# Mutating a minibinder against phosphinothricin N-acetyltransferase

The target was phosphinothricin N-acetyltransferase, an enzyme that confers resistance to the herbicide phosphinothricin by acetylating it.

Target sequence: MPEFTIRAAAAADVPAVTAIYGHHVLHGTGTFETLAPDEAEMLHRLQEVQSRGLPWLVAVRGQEIIGYAYANWFRAREAFRFTVEDSIYIAPNGLRQGVGGQLLDALIDSCTRSGMRQMLAVIGDSANAGSIGLHRARGFEELGRMSAVGWKFDRWLDVVFMQRALGAGAETSPI

The binder was a helical miniprotein of 63 residues.

Starting design: MNIYEEYVERLRKKIEKASPEEREILRKRMRRIIRRALDNYETYFNPDIPKVREMIEFLKSAL

In silico complex, binder last:
Amino acid sequence: MPEFTIRAAAAADVPAVTAIYGHHVLHGTGTFETLAPDEAEMLHRLQEVQSRGLPWLVAVRGQEIIGYAYANWFRAREAFRFTVEDSIYIAPNGLRQGVGGQLLDALIDSCTRSGMRQMLAVIGDSANAGSIGLHRARGFEELGRMSAVGWKFDRWLDVVFMQRALGAGAETSPI
Amino acid sequence: MNIYEEYVERLRKKIEKASPEEREILRKRMRRIIRRALDNYETYFNPDIPKVREMIEFLKSAL
Repeated sequence: MPEFTIRAAAAADVPAVTAIYGHHVLHGTGTFETLAPDEAEMLHRLQEVQSRGLPWLVAVRGQEIIGYAYANWFRAREAFRFTVEDSIYIAPNGLRQGVGGQLLDALIDSCTRSGMRQMLAVIGDSANAGSIGLHRARGFEELGRMSAVGWKFDRWLDVVFMQRALGAGAETSPI
Repeated sequence: MNIYEEYVERLRKKIEKASPEEREILRKRMRRIIRRALDNYETYFNPDIPKVREMIEFLKSAL
């Protein structure tokens, strides 16, 4: 039985993170990027997220990175500073082993501890039952869908928005 | 700005203006926030990132 652990990403993980993301850029609808970023760009993204006080985590089986996830600002606007968006990417050989759920649980825990009050998931495409189900199982509710807003693989793709509260949510002031 | 910098700064300002009794309550709250933040950094963050290390030092100094 494969066992894996979750830890903070380090610079040494960037080649694996880049390879995982590149696979999804080229072959999946979970990202609407169409050109795979290189390692220098992915290192920059990783460092920026952690510098903001937000987590970037990897799932490790043995010596192999089998998935990663991070939270980032939903929008770079002051009023959104207590709201984050999660992003989760699983290597093909890490699928259907609970990796995505464990990564999401860790993101929720870290973001709650940092004082974030809402977490969003922006899921491409509406056919992505795995990601939708994963988030629903972790207390996210679907807000709605934007139909035919992405173009990839010579077809129109939808975006599904989901949300959950973190910590006290909107019940108390975040300051 | 990092969210913990904002929390600590706001509580420091409240402590400056508070009565002696209120000060102790506010200091306990600030220590609780700082300890939670340090635990988060220790659990889910890479201290090789300069800003992460900077924030850990800031939080320890404010404790």

The site on the target included a helix running through Ala106, Asp109, Ser110 and Arg113, and a neighbouring stretch from Gln50 to Pro55 that passed from helix into loop. Loops carrying Glu78, Arg81, Phe82 and Met116, along with the terminal Ile175, also contributed.

All structures and outcomes here were computed, and none was measured. Each trial made one mutation in the binder and compared it with the baseline, the best design up to that point.

## Trial 1: Asn40 to Pro

Asn40, in the binder's second helix, hydrogen-bonded to the side chain and backbone of the target's Ser110 and lay against Ser110 and Arg113. With Pro in its place, binding would probably be severely compromised.

No reliable bound structure emerged, and the starting design remained the baseline. Proline cannot reproduce the amide's hydrogen bonds and tends to distort helices, so either effect could have been responsible.

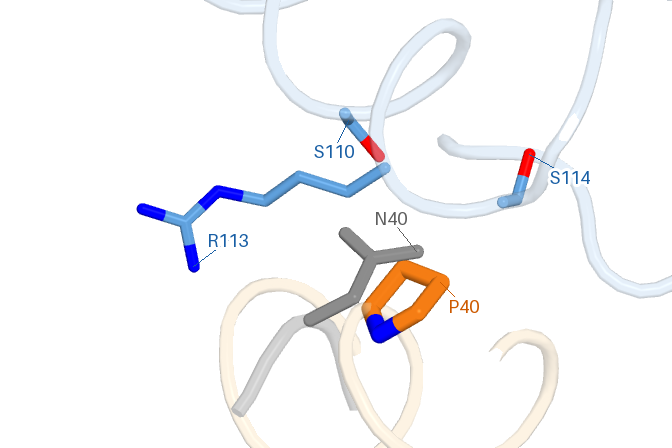
Asn40 to Pro beside the target's Ser110, Arg113 and Ser114, with the old side chain gray, the new one orange and target residues blue. The close-ups each come from a single predicted structure, whose polar contacts are dashed; the discussion ignores those that don't recur across predictions.

## Trial 2: Tyr7 to Trp

Tyr7, in the binder's first helix, only grazed the target's Phe82, Ser114, Gly115, Pro174 and Ile175. In a word, the prediction for Trp was neutral.

The larger ring rested on the target's Gly115 and Ile175 and hydrogen-bonded to the backbone of Pro174. These added contacts brought no evident benefit, and Tyr7 stayed.

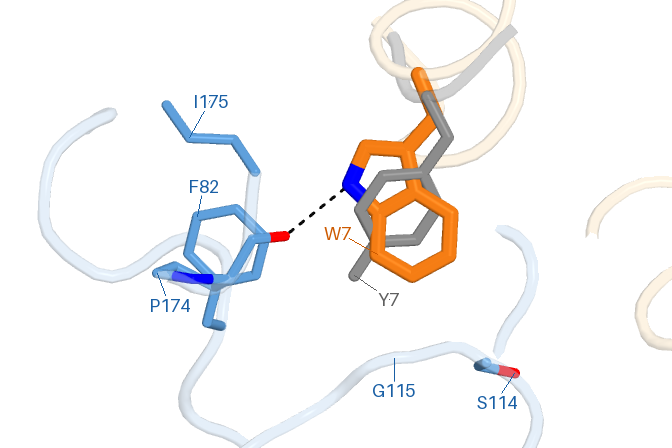
Tyr7 to Trp among the target's Phe82, Gly115, Pro174 and Ile175.

## Trial 3: Tyr44 to His

The binder's Tyr44, in the second helix, packed against the target's Leu57, Ala106, Asp109, Ser110 and Arg113, and hydrogen-bonded to Asp109. For the His variant, expected binding was far weaker than the baseline's.

The complex could not be modelled with confidence, and the mutation was dropped. Histidine is shorter and more polar, so it probably could not both cover the nonpolar patch and reach Asp109.

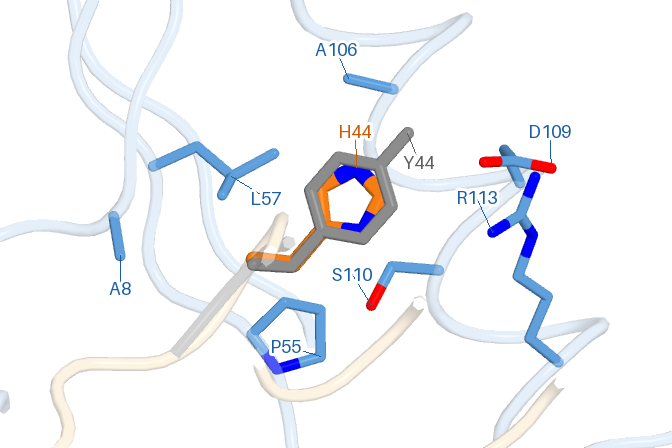
Tyr44 to His with the target's Leu57, Ala106, Asp109, Ser110 and Arg113.

## Trial 4: Asn40 to Tyr

Here the binder's Asn40, hydrogen-bonded to the target's Ser110 and nestled beside Arg113, became Tyr. The predicted grip on the target loosened greatly.

There was no dependable pose, and Asn40 was kept. Tyrosine suits a helix better than proline does, so the shared result suggested a need for a compact side chain able to bond with Ser110.

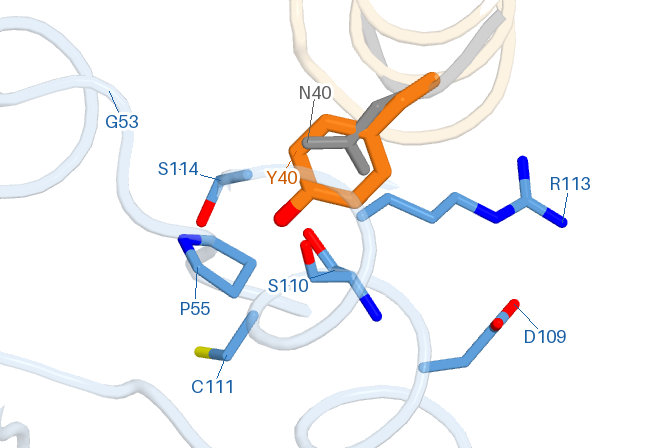
Asn40 to Tyr, overlaid on the baseline's pose near the target's Asp109, Ser110 and Arg113.

## Trial 5: Glu6 to Lys

Glu6, in the binder's first helix, formed a salt bridge with the target's Arg81. If it were changed to Lys, binding would probably be much the same.

Lys6 paired with the target's Glu78 instead, while the binder's Asn46 lost its hydrogen bond to the target's Ala9 backbone. With both charges available nearby, one salt bridge apparently substituted for another. The baseline did not change.

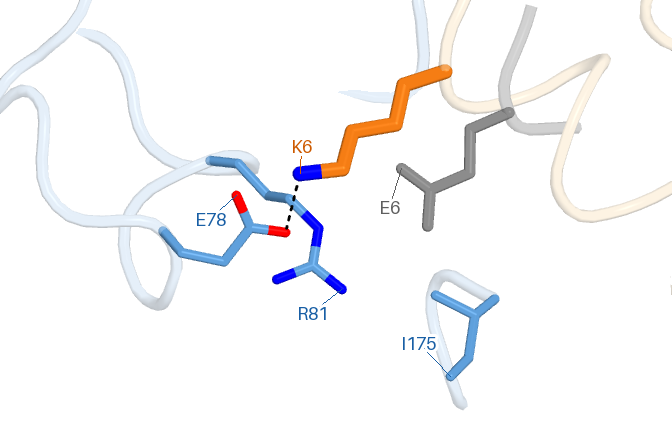
Glu6 to Lys near the target's Glu78, Arg81 and Ile175.

## Trial 6: Asp39 to Glu

The binder's Asp39, in the second helix, made only marginal contact with the target's Arg113. The computed verdict on Glu was neutral.

The longer side chain formed a salt bridge with Arg113. Exposed ion pairs often gain little because both partners must shed water, which may explain the result. Asp39 remained.

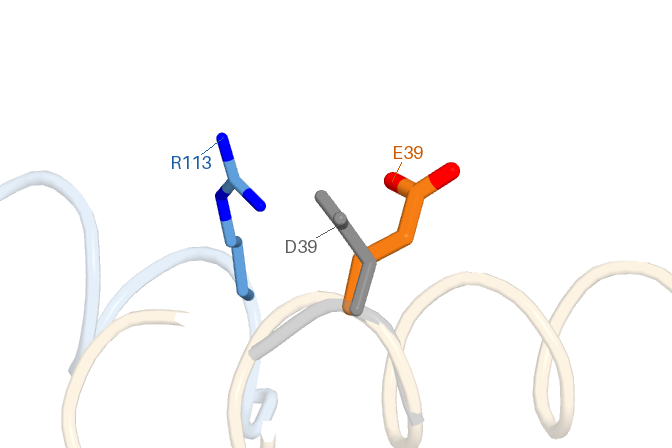
Asp39 to Glu beside the target's Arg113.

## Trial 7: Tyr41 to Glu

Tyr41, also in the binder's second helix, just brushed the target's Gly53. For the Glu variant, we would expect much weaker binding than the baseline's.

It gave no trustworthy bound arrangement and was set aside. So slight a contact did not explain the loss. The ring may have supported the binder's own fold, or a charge may have been unwelcome there.

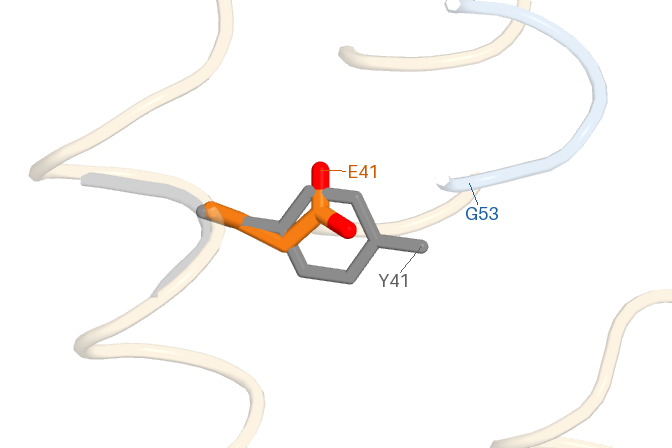
Tyr41 to Glu beside the target's Gly53.

## Trial 8: Tyr7 to Leu

The binder's Tyr7, lightly touching the target around Phe82, Ser114 and Pro174, became Leu. The modelled grip neither tightened nor loosened.

Leu7 skimmed those same residues. The binder's Ile3 gained a backbone hydrogen bond with the target's Arg52 and contact with Gly53, while the binder's Asn46 lost its bond to the target's Ala9. An aromatic ring seemed dispensable here, but Leu was not adopted.

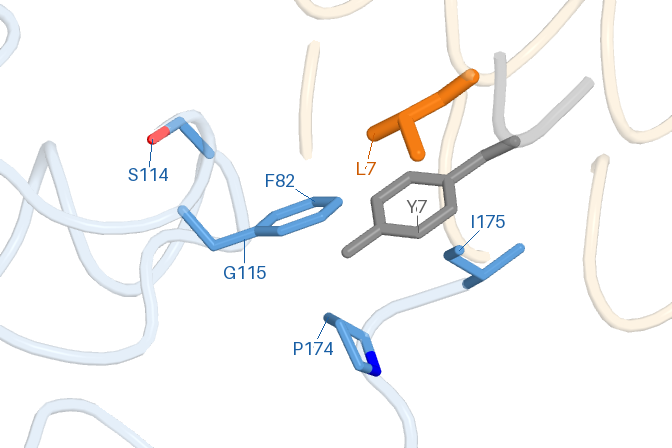
Tyr7 to Leu among the target's Phe82, Ser114 and Pro174.

## Trial 9: Tyr4 to Ser

Tyr4, in the binder's first helix, hydrogen-bonded to the backbone of the target's Arg113 and Ser114 and leaned on Ser114. If it were replaced by Ser, binding would probably be improved.

Ser4 scarcely reached Ser114, but the binder's Asn46 gained a backbone hydrogen bond to the target's Gln50. Removing the bulky ring may have let the binder settle more favourably, although the contacts alone did not establish why. This variant became the baseline.

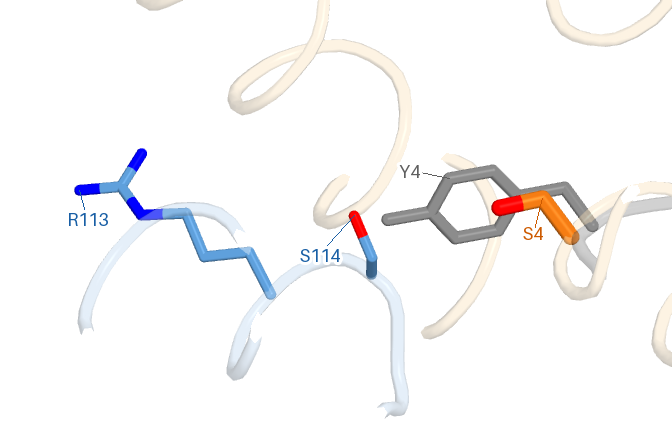
Tyr4 to Ser beside the target's Arg113 and Ser114.

## Trial 10: Phe45 to Lys

Phe45, in the loop after the binder's second helix, lay across the target's Gln50, Gly53, Leu54 and Pro55. The prediction for Lys came out far worse.

No convincing complex was obtained, so Phe45 stayed. A flexible, charged side chain was probably a poor substitute for a flat ring on this largely nonpolar surface.

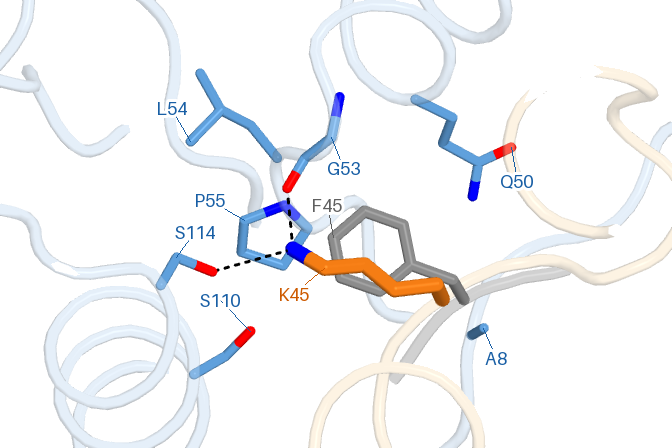
Phe45 to Lys with the target's Gln50, Gly53, Leu54 and Pro55.

## Trial 11: Phe45 to Gly

Changing the binder's Phe45 to Gly removed the side chain that covered the target's Gln50 and Gly53 to Pro55. Binding was expected to be far weaker than the baseline's.

Gly45 made only faint contact with the target's Ala8. The binder's Asn46 and Ile49 found new contacts with the target's Gln50 and Ser51, but the binder's Asn40 lost its bond to the target's Ser110 backbone, among other losses. Both substitutions at position 45 thus pointed to the ring's packing as the likely requirement. The baseline stood.

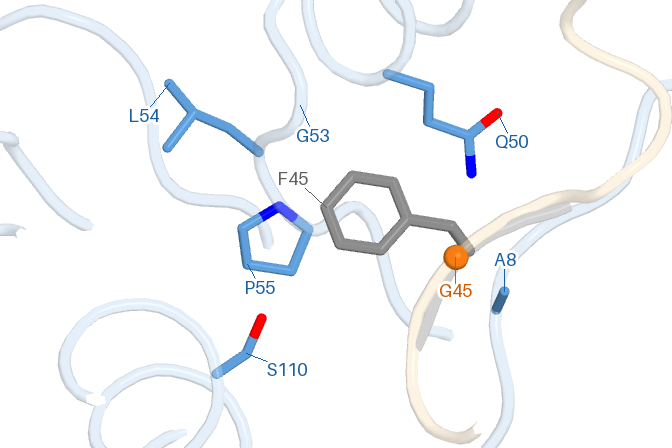
Phe45 to Gly with the target's Ala8, Gln50, Gly53, Leu54 and Pro55.

## Trial 12: Ile3 to Glu

In the baseline, Ile3 of the binder's first helix sat against the target's Arg81 and Phe82. With Glu there, the predicted grip loosened sharply.

Glu3 lay against the target's Phe82 and Met116 without forming a salt bridge to Arg81, and the binder's Asn46 lost its backbone bond to the target's Gln50. Placing an unpaired charge among hydrophobic groups was the likely cost. Ile3 was retained.

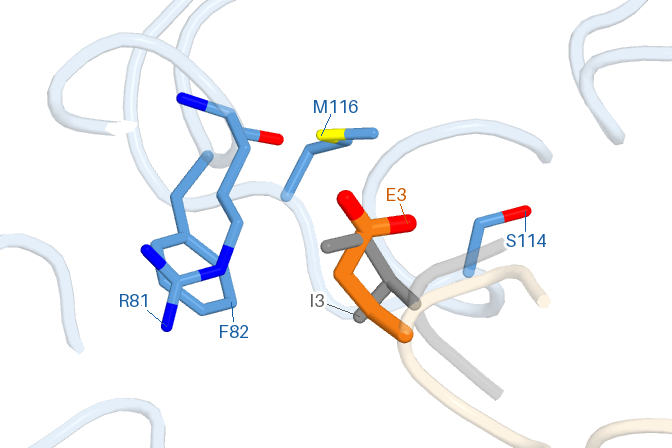
Ile3 to Glu near the target's Arg81, Phe82 and Met116.

## Trial 13: Tyr7 to Ile

By now the binder's Tyr7 hydrogen-bonded to the backbone of the target's Pro174 and rested on Pro174 and Ile175. If it were mutated to Ile, binding would probably be improved.

Ile7 only grazed the target's Ser114 and Pro174, while the binder's Ile3 gained contact with the target's Gly115. The branched side chain may have helped the helix seat itself. However, the similar Leu had been neutral before Ser4 was introduced, so shape and context could not be separated. Ile7 joined Ser4 in the baseline.

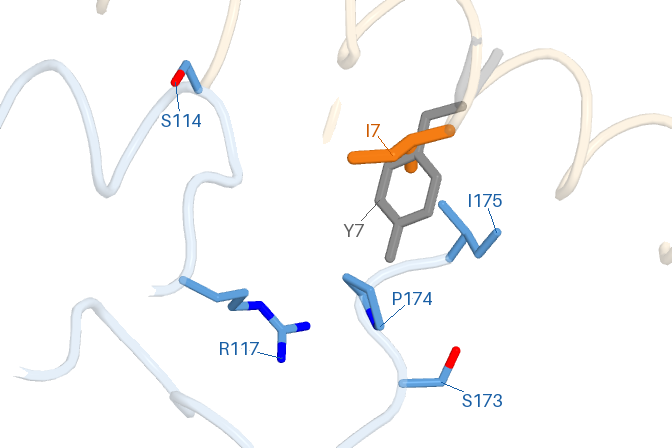
Tyr7 to Ile near the target's Ser114, Pro174 and Ile175.

## Trial 14: Asn40 to Tyr

This mutation recurred on the updated baseline, where the binder's Asn40 still bonded to the target's Ser110 and touched Arg113. In brief, predicted binding was much worse.

Again no reliable pose emerged, and Asn40 stayed. The changes in the first helix had apparently not made this position any more tolerant of a large ring.

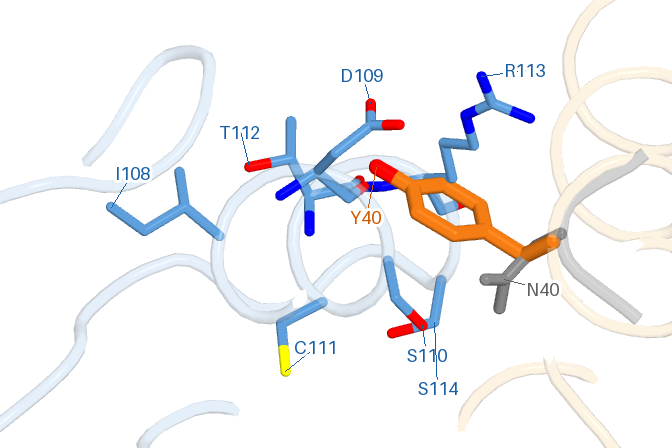
Asn40 to Tyr, superimposed on the baseline's pose beside the target's Ser110, Arg113 and Ser114.

## Trial 15: Arg10 to Leu

Arg10, in the binder's first helix, touched the target's Ile175 and sat near the similarly charged Arg81. For the Leu variant, expected binding was on par with the baseline's.

Leu10 kept the Ile175 contact. The binder's Asn2 and Ile3 engaged the target's Ser51 and Arg52, while Ile3 left the target's Arg81 and Gly115. Any repulsion from Arg10 therefore seemed minor or was offset, and the mutation was not kept.

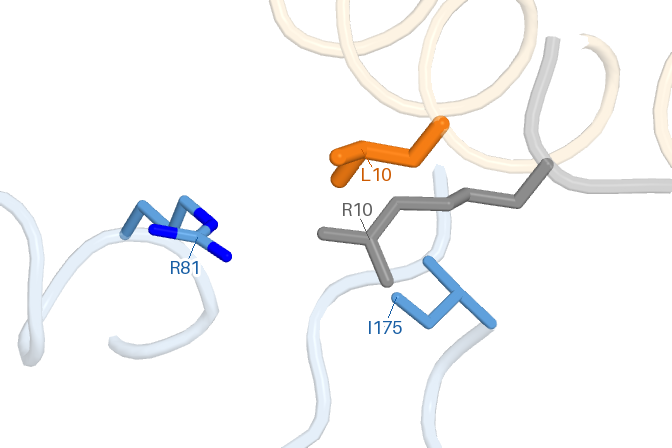
Arg10 to Leu beside the target's Arg81 and Ile175.

## Trial 16: Glu6 to Tyr

The binder's Glu6 formed its salt bridge with the target's Arg81 and now also touched Ile175. On changing it to Tyr, the predicted grip tightened.

Tyr6 packed against the target's Arg81 and Phe82. The binder's Asn2 and Ile3 also engaged the target's Ser51 and Arg52, and Ile3 left Gly115, but those shifts had accompanied the previous, neutral trial too. The ring was the likelier cause, since aromatics pack well against arginine and phenylalanine, and merely reversing the charge had changed little. Tyr6 entered the baseline.

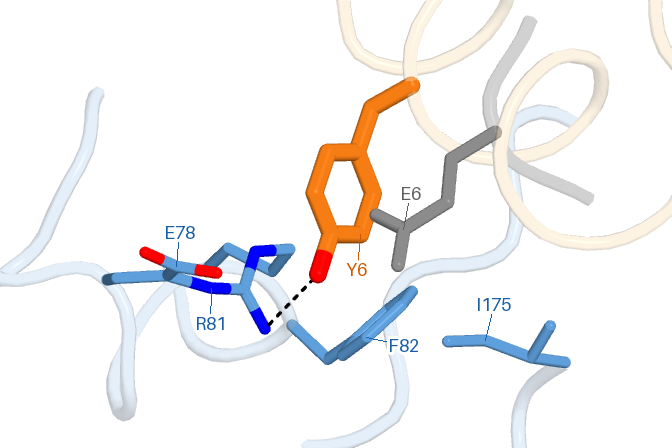
Glu6 to Tyr with the target's Glu78, Arg81, Phe82 and Ile175.

## Trial 17: Arg36 to His

Arg36, in the binder's second helix, lay alongside the target's Arg113. If His were substituted, binding would probably be essentially untouched.

His36 hardly reached Arg113, which suggested that the original contact contributed little. The baseline kept Arg36.

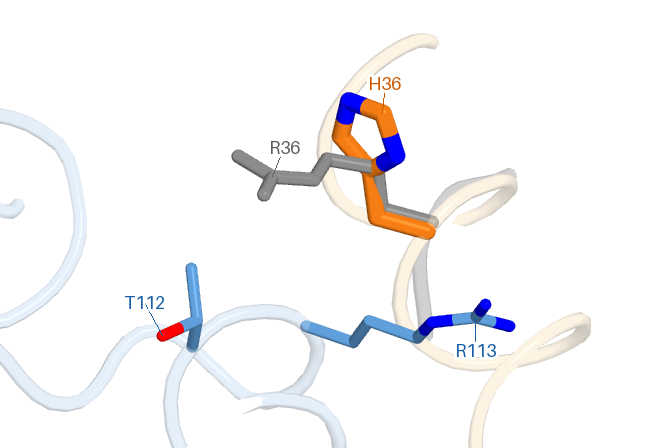
Arg36 to His near the target's Thr112 and Arg113.

## Trial 18: Arg29 to Lys

The binder's Arg29, in the second helix, hydrogen-bonded to the backbone of the target's Ile175. In a word, the predicted effect of Lys was neutral.

Lys29 preserved that bond, so either long, basic side chain seemed adequate. Arg29 was left in place.

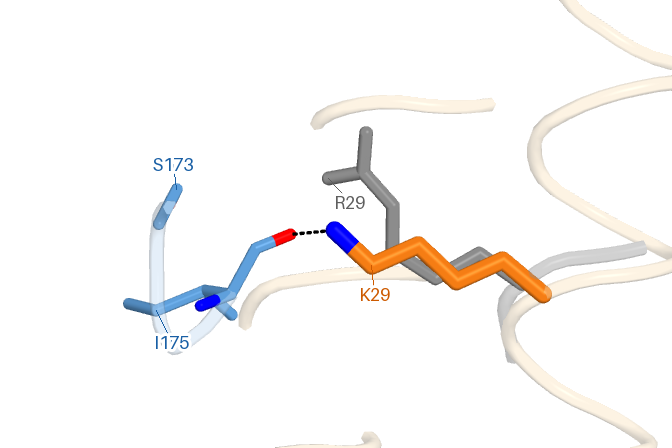
Arg29 to Lys near the target's Ser173 and Ile175.

## The final design

The best design came from trial 16 and carried Tyr4 to Ser, Tyr7 to Ile and Glu6 to Tyr. Its predicted binding was far better than the starting design's, and its interface was modelled with confidence.

Final design: MNISEYIVERLRKKIEKASPEEREILRKRMRRIIRRALDNYETYFNPDIPKVREMIEFLKSAL

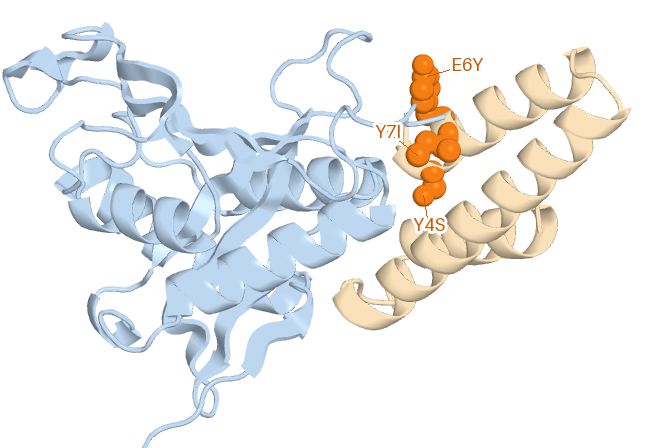
The final complex, with the target pale blue, the binder pale orange and side chains differing from the start shown as orange spheres.

## What this target wants from a binder

The predictions favored a core built on binder positions 40, 44 and 45. A compact amide at 40 bonded to the target's Ser110, a tyrosine at 44 covered Leu57 and Ala106 while bonding to Asp109, and a phenylalanine at 45 lay over Gly53 to Pro55. The binder's Tyr41 was also worth preserving despite its slight contact.

In the binder's first helix, the predictions favored a hydrophobic residue at 3, a small one at 4, tyrosine at 6 and isoleucine at 7. In the final model, positions 3, 6 and 7 all gathered around the target's Phe82.

The changes to avoid were proline or a bulky ring at 40, histidine at 44, loss of the ring at 45, and glutamate at 3 or 41. Binder positions 10, 29, 36 and 39 tolerated the substitutions tried, and adding a peripheral salt bridge or hydrogen bond was not by itself enough to improve predicted binding.